A phenylalanine in a surface loop, with a leucine next to it and a tyrosine on a nearby helix, marks the site on this thioredoxin family protein from Bacillaceae. The binder is a nanobody. All structures and binding effects here come from computation, and none has been measured in a laboratory.

Target: MNDKKSIIYFYTKNNCKLCEDVKQLLQILQMDYQFTIVEQNIYKNDTLLEKYFLHIPVVKAGDMEISAEEISFATLEQFLQEHLT

Starting nanobody: QVQLVESGGGLVQAGGSLTLSCVASGRTDGIENEGWFRQAPGKEREFVAAIEWIEGRTNYADSVKGRFTISRDDAKNTVYLQMNSLKPEETAVYYCAALAFYLIGGKLRPPPYWGQGTQVTVSS

This is the structural model for those sequences.
């Protein structure tokens, strides 16, 4: 029961259909990989906004990030395989 | 494809004002984030101001709060940066940037779009 679990940060904004699509991909991948999604709205934090304004949605595992222009189901799965654990 | 064209740069005395414009053309219906960045000689590009189209939220770098205002005219696909009380250290090339939220070719969104930049020179 204490075999938890990498944290995946997910940087988004409100009313973002693209962000919802990436979240759905992450939720599908949770069926095969163990991680917790921590969703953060960048418009609620000036530091996050400055960093991610041009990149959202962004998925972060540890120090590694993948942004939406790179994300597909396959690339997101590969990203998780490489950076979880 | 989106094209961004900045205008309104020039020479102004310290304490003066300028308004920058960024006109978007092409497939603009998916743009939801726009902002201004600037790059002074020998320095890295830095964030200045942002506007989010759906909820109308704005944010500013601490160094410009209270002096700069970002705004948008939907009918003209134009974002403005009103710059008041300009300081010599704000001399820089100012860039407009935009992020579109639509799919291209199986990807979830395109990379950010950038304008060519407009020079702002603030003389002391």
């Amino acid at each position: 029961m204490n075999d938890k679990k990498s944290i995946i940060y997910f940087y988004t904004k409100n009313n973002c259909k693209l962000c919802e699509d990436v979240k759905q991909l992450l939720q599908i991948l949770q069926m095969d990989y163990q991680f917790t999604i921590v969703e953060q709205n960048i418009y609620k934090n000036d530091t996050l906004l400055e960093k991610y304004f041009l990149h959202i949605p962004v998925v972060k595992a540890g120090d590694m990030e993948i942004s939406a222009e790179e994300i597909s189901f396959a690339t997101l799965e590969q990203f998780l395989q490489e950076h979880l654990t | 494809q989106v094209q961004l064209v900045e205008s309104g740069g020039g020479l102004v005395q310290a304490g003066g004002s300028l308004t920058l414009s960024c006109v978007a053309s092409g497939r603009t219906d998916g743009i939801e984030n726009e902002g201004w960045f600037r790059q002074a000689p020998g320095k890295e590009r830095e964030f200045v101001a942002a506007i989010e189209w759906i909820e109308g939220r704005t944010n500013y770098a601490d160094s410009v709060k209270g002096r700069f205002t970002i705004s948008r005219d939907d009918a003209k696909n134009t974002v403005y940066l009103q710059m008041n009380s300009l300081k010599p250290e704000e001399t820089a090339v100012y860039y407009c940037a935009a992020l579109a939220f639509y799919l291209i070719g199986g990807k979830l969104r395109p990379p950010p779009y950038w304008g060519q930049g407009t020079q702002v020179t603030v003389s002391s």

Numbering runs sequentially along each chain, without an antibody numbering scheme. At the outset, the binder's CDR1 and CDR2 face the target's Lys13, Tyr43 and Phe53, while CDR3 reaches toward the target's Leu18 and Leu54. Every change is made in the binder and judged against the working design, the best one so far.

## Step 1: N33W/R57K

Asn33 in CDR1 rests against the target's Lys13 and Phe53 and hydrogen-bonds to Tyr43 and the Phe53 backbone. Arg57 in CDR2 lies along the same tyrosine, bonding to its backbone. Predicted binding is weaker, and no reliable pose emerges. Tryptophan may be too bulky here, though the lysine could also contribute.

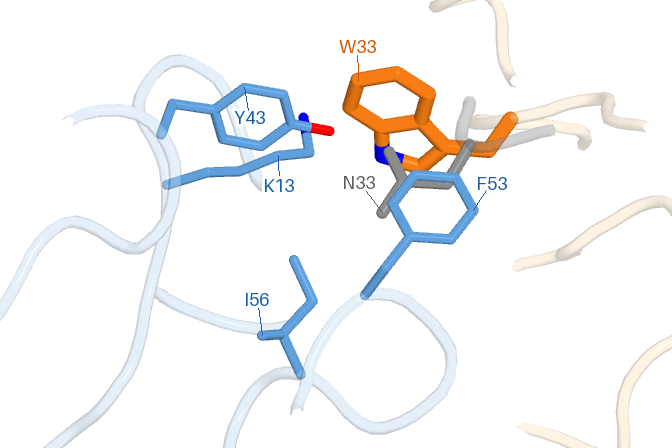
N33W among the target's Lys13, Tyr43 and Phe53, with the old side chain gray, the new one orange and target residues blue. Only one of the repeated predictions is pictured each time, with dashes for its possible hydrogen bonds; the text follows the consensus of the predictions, so the two can differ.

## Step 2: N33D

Asn33 now changes alone, trading the amide that bonds to the target's Tyr43 and Phe53 for a carboxylate. The result is weaker predicted binding, with an uncertain pose. Aspartate is about the same size but cannot donate a side-chain hydrogen bond, which this position may require.

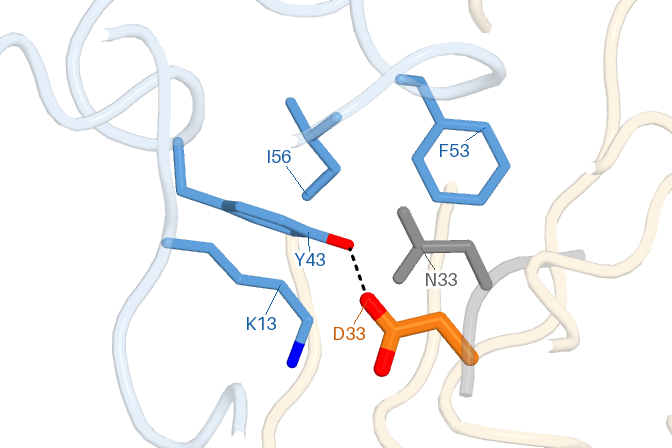
N33D beside the target's Lys13, Tyr43 and Phe53.

## Step 3: L99M/R109D

In CDR3, Leu99 touches the target's Leu54. Arg109 contacts the target's Leu18, His55 and Ala68, bonds to the His55 and Ile56 backbones, and forms a salt bridge with Glu69. Binding is predicted to weaken, and the binder cannot be placed reliably. Aspartate could repel Glu69, but methionine's share is unknown.

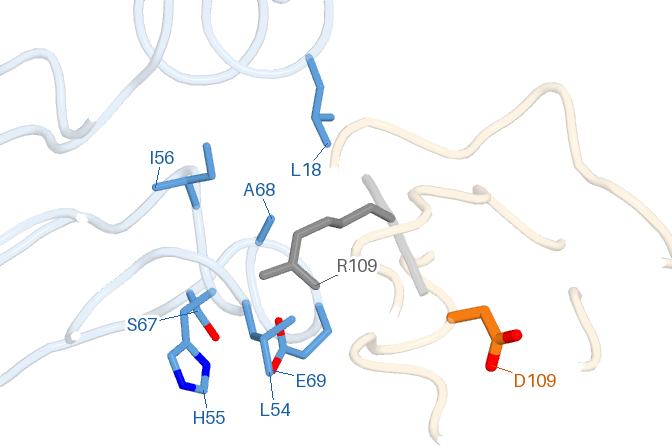
R109D, overlaid on the earlier pose, near the target's Leu18, His55 and Glu69.

## Step 4: P110L

Pro110 in CDR3 only grazes the target's Glu69. With leucine, predicted binding is weaker and the pose unresolved. So faint a contact explains little; proline may instead help hold the loop's shape.

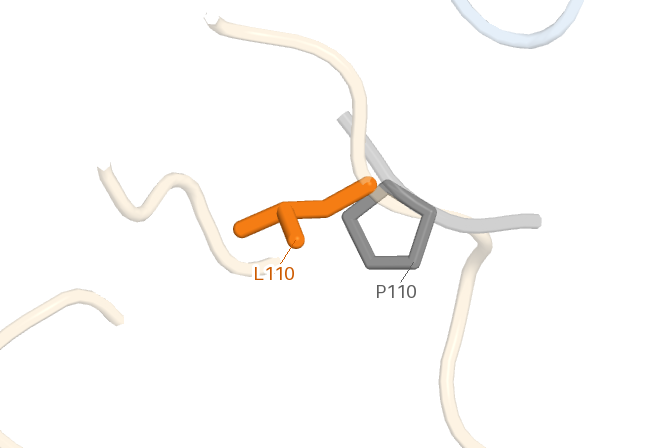
P110L, with no target residue close enough to be drawn.

## Step 5: E32L

Glu32 in CDR1 forms a salt bridge with the target's Lys13. Replacing it weakens predicted binding and leaves no dependable model of the complex. Leucine cannot pair with lysine's charge, which is the likely cost.

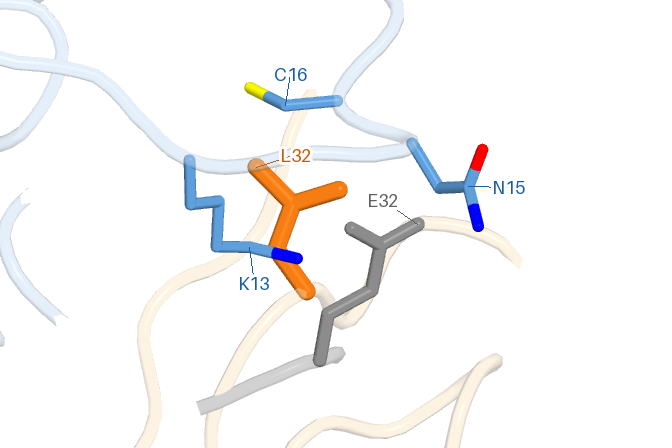
E32L near the target's Lys13, Asn15 and Cys16.

## Step 6: E34Q/E52Y

Glu34 in CDR1 brushes the target's Phe53. Glu52 in CDR2 contacts the target's Tyr43 and Lys13, giving that lysine another salt bridge. The pair yields weaker predicted binding and no settled pose. Removing a charge partner of Lys13 is a plausible cause, although neither change is isolated.

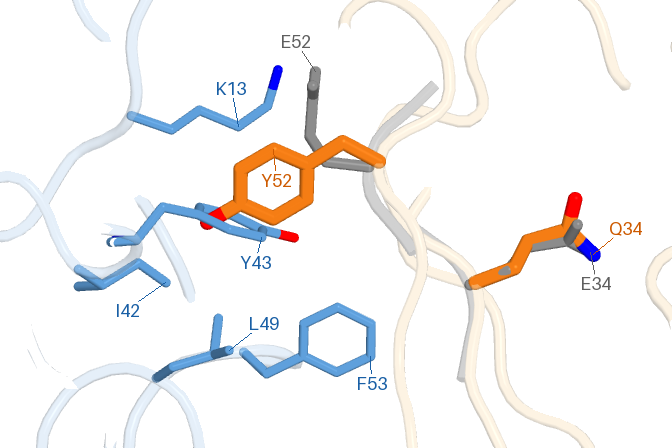
E52Y and E34Q, overlaid on the earlier pose, near the target's Lys13, Tyr43 and Phe53.

## Step 7: E34D/E55S

Both changes shorten a glutamate: Glu34, at the edge of the target's Phe53, and Glu55 in CDR2, which touches the target's Asn14 and hydrogen-bonds to Asn15. Predicted binding comes out weaker, with the placement in doubt. Serine may be too short to reach the asparagines, but the aspartate could matter too.

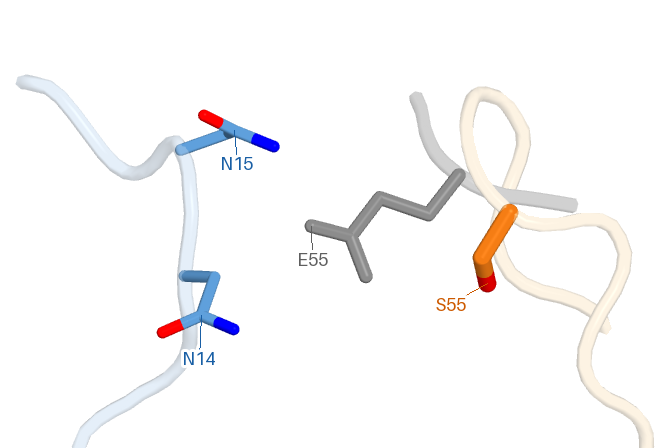
E55S beside the target's Asn14 and Asn15.

## Step 8: A50F/F101L/L103F

Ala50 in CDR2 sits against the target's Phe53. In CDR3, Phe101 covers the target's Lys13, Cys16, Leu18 and Ile56, while Leu103 skims Leu18. This variant is predicted to bind more weakly and finds no clear pose. Crowding at position 50 or lost aromatic surface at 101 could each be responsible.

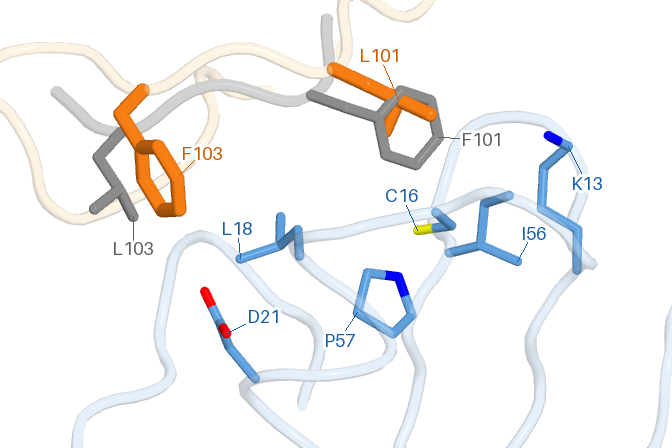
F101L and L103F near the target's Cys16, Leu18 and Ile56.

## Step 9: N33H/I104T/P111S

Asn33 holds its hydrogen bonds to the target's Tyr43 and Phe53. In CDR3, Ile104 has no lasting target contact and Pro111 touches the target's Glu69. Predicted binding is much stronger, and all three changes enter the working design.

His33 keeps both hydrogen bonds and lies against both aromatic rings, though no longer against Lys13. Thr104 and Ser111 make no steady contact. The binder's Phe47 gains contact with the target's Asp46 and a backbone hydrogen bond to Glu50, and the binder's Ala50 reaches Tyr43. Meanwhile, the binder's Asn59 and Lys65 release Asp46, and its Phe37 leaves Leu54. Histidine plausibly suits the spot by combining a flat ring with hydrogen bonding, but the gain belongs to the three changes together.

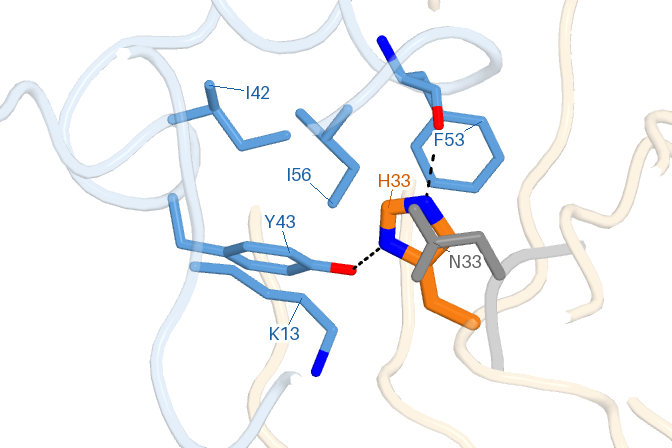
N33H among the target's Lys13, Tyr43 and Phe53.

## Step 10: F101Y/P112W

Phe101 now rests on the target's Cys16 and Leu18, and Pro112, also in CDR3, on the target's Leu54. Much weaker binding is predicted, without a trustworthy pose. Either an added hydroxyl in a nonpolar patch or a large ring replacing proline might disturb the fit.

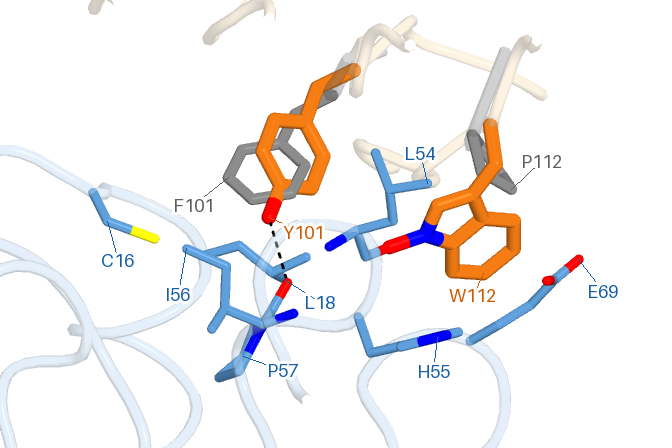
F101Y and P112W near the target's Cys16, Leu18 and Leu54.

## Step 11: L108F

Leu108 in CDR3 leans on the target's Lys17 and Leu18. Phenylalanine makes predicted binding weaker. It retains only Leu18, and other binder contacts disappear: Ala97 with Leu54, Pro110 with Leu18, and the hydrogen bond from Lys107 to the target's Ile71 backbone. The larger ring seems to shift the loop.

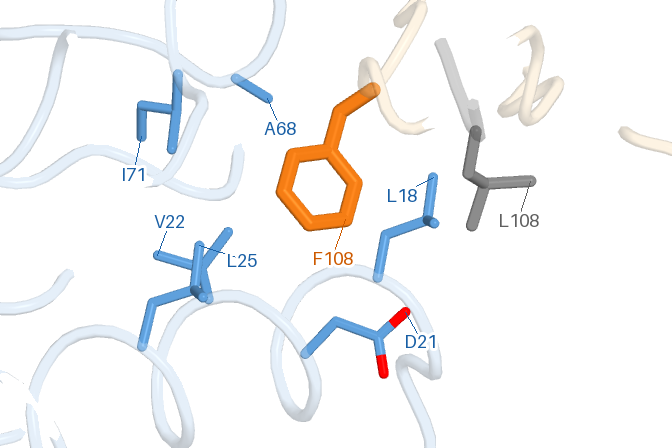
L108F near the target's Leu18, Asp21 and Ile71, with the old binder overlaid on the new pose.

## Step 12: L99W

In the working design, Leu99 nestles against the target's Leu54 and Ile56. Predicted binding becomes far weaker, and no pose can be trusted. Tryptophan is also hydrophobic, so its size or shape is the likelier problem.

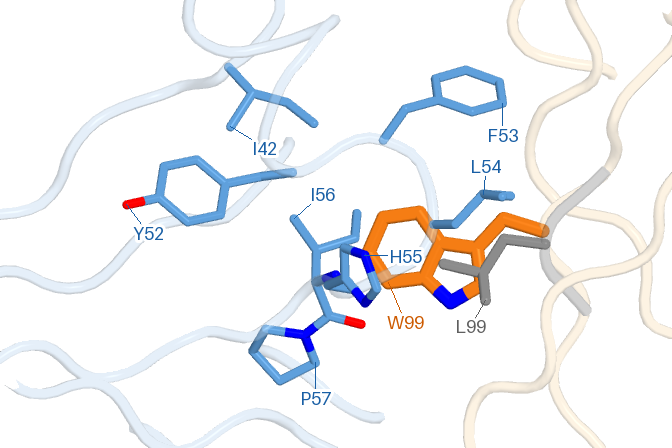
L99W, overlaid on the earlier pose, near the target's Phe53, Leu54 and Ile56.

## Step 13: H33I

His33 both touches and hydrogen-bonds to the target's Tyr43 and Phe53. Isoleucine leaves predicted binding much weaker. It contacts both residues, plus Lys13, but makes neither hydrogen bond. The binder's Phe47 and Ala50 also lose the contacts gained in step 9. Nonpolar contact apparently cannot replace those bonds.

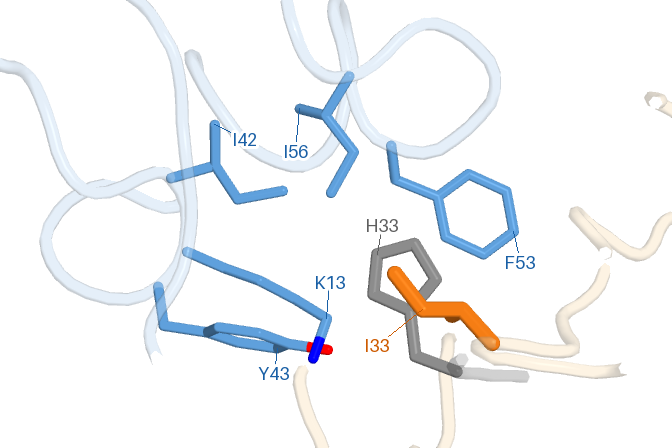
H33I among the target's Lys13, Tyr43 and Phe53.

## Step 14: L99V

Valine shortens the side chain that meets the target's Leu54 and Ile56. The prediction is far weaker binding, with no well-defined pose. Since a smaller and a larger hydrophobic residue both fare poorly, leucine's particular reach and shape probably matter.

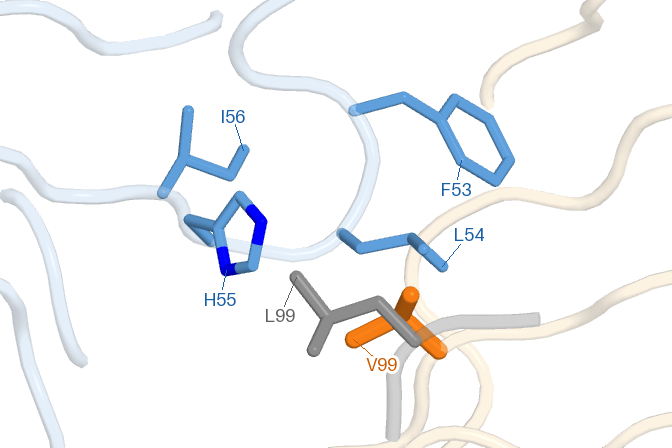
L99V beside the target's Leu54, His55 and Ile56.

## Step 15: H33L

Leucine replaces His33, the hydrogen-bonding partner of the target's Tyr43 and Phe53 backbone. Predicted binding is far weaker. Leu33 touches both aromatics without bonding to either, and the binder's Ala50 loses Tyr43. The binder's Phe47 keeps its contacts this time, which points more firmly to the missing hydrogen bonds as the cost.

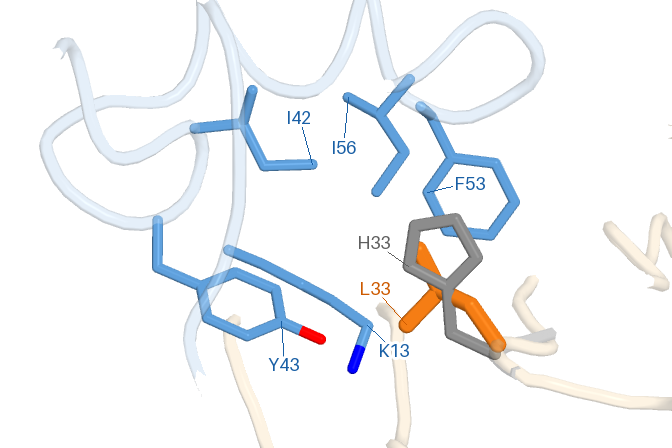
H33L near the target's Tyr43, Phe53 and Ile56.

## Step 16: A50N/A97G

The binder's Ala50 fits against the target's Tyr43 and Phe53, and Ala97 in CDR3 touches the target's Leu54. Together, the changes make predicted binding much weaker and the pose unreliable. Asparagine may crowd the aromatics, as phenylalanine may have in step 8, while glycine could loosen the base of CDR3.

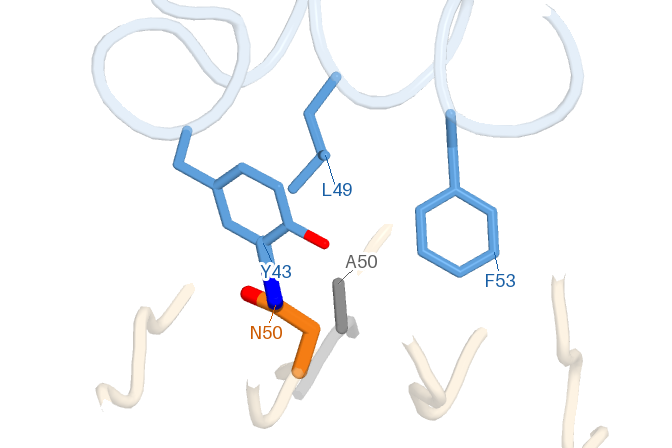
A50N near the target's Tyr43, Leu49 and Phe53.

## Step 17: L99R

Arginine takes the place of Leu99 against the target's Leu54 and Ile56. Binding is predicted to be much weaker, and the complex has no convincing arrangement. A long, charged side chain probably suits neither the shape nor the nonpolar character of this spot.

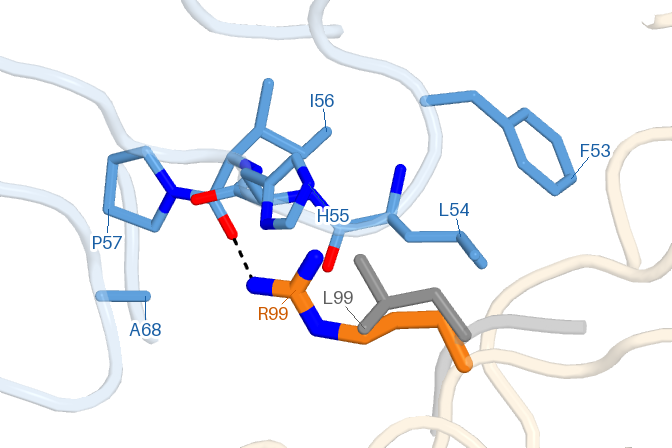
L99R near the target's Leu54, His55 and Ile56.

## Step 18: R57S

Arg57 still lies against the target's Tyr43, though without its original hydrogen bond. With serine, predicted binding is stronger, and the change joins the working design. Ser57 hardly reaches Tyr43, and the binder's Ala97 loses Leu54, so the contacts do not explain the gain. A shorter side chain may let CDR2 settle more easily.

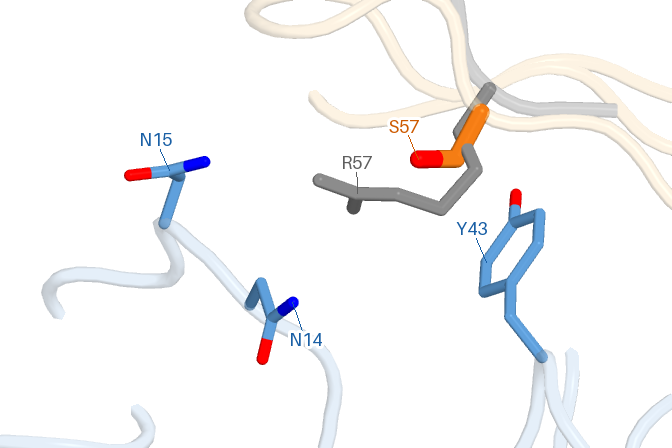
R57S near the target's Asn14, Asn15 and Tyr43.

## Step 19: E34M/W53I

Glu34 only skims the target's Phe53, and the binder's Trp53 in CDR2 has no persistent target contact. The pair gives stronger predicted binding and is kept. Met34 remains marginal and Ile53 makes no steady contact. However, the binder's Ile51 gains a backbone hydrogen bond to the target's Tyr43, and its Glu55 now touches and hydrogen-bonds to Asn14. The benefit looks indirect, perhaps a reseating of CDR2, and cannot be assigned to either change.

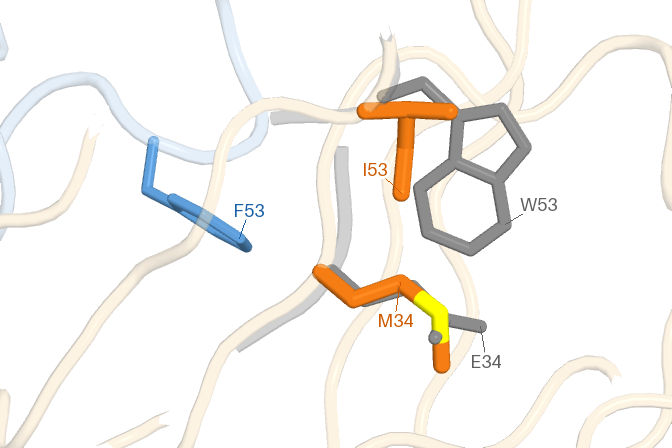
E34M and W53I, shown with the target's Phe53.

## The final design

The best design carries N33H/E34M/W53I/R57S/I104T/P111S. Its predicted binding is much stronger than that of the starting nanobody, and its interface is modelled with confidence.

Final nanobody: QVQLVESGGGLVQAGGSLTLSCVASGRTDGIEHMGWFRQAPGKEREFVAAIEIIEGSTNYADSVKGRFTISRDDAKNTVYLQMNSLKPEETAVYYCAALAFYLTGGKLRPSPYWGQGTQVTVSS

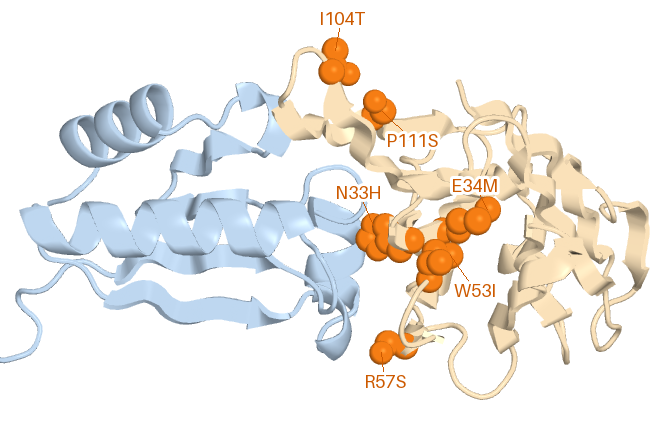
The final complex, with the target pale blue, the binder pale orange and side chains that differ from the start as orange spheres.

## What the target wants

At the target's Tyr43 and Phe53, the predictions favor a compact residue at binder position 33 that hydrogen-bonds to both. The best design uses histidine, while aspartate, isoleucine and leucine each weaken predicted binding. Alanine at 50 and serine at 57 keep the neighborhood uncrowded, and the binder's Phe37 and Phe47 add framework contact.

The target's Lys13 is met by the binder's Glu32 and Glu52, and its Asn14 and Asn15 by Glu55. The predictions favor keeping these acidic side chains, although only Glu32 is tested alone.

Around the target's Leu54, Ile56 and Leu18, they favor closely fitted nonpolar residues, most clearly leucine at binder positions 99 and 108. The binder's Phe101, Pro112 and Trp114 complete this surface, and Pro110 is worth retaining. The changes to avoid, on these predictions, are a larger, smaller or charged residue at 99, added bulk at 108, and removal of the hydrogen bonds at 33 or the charge at 32.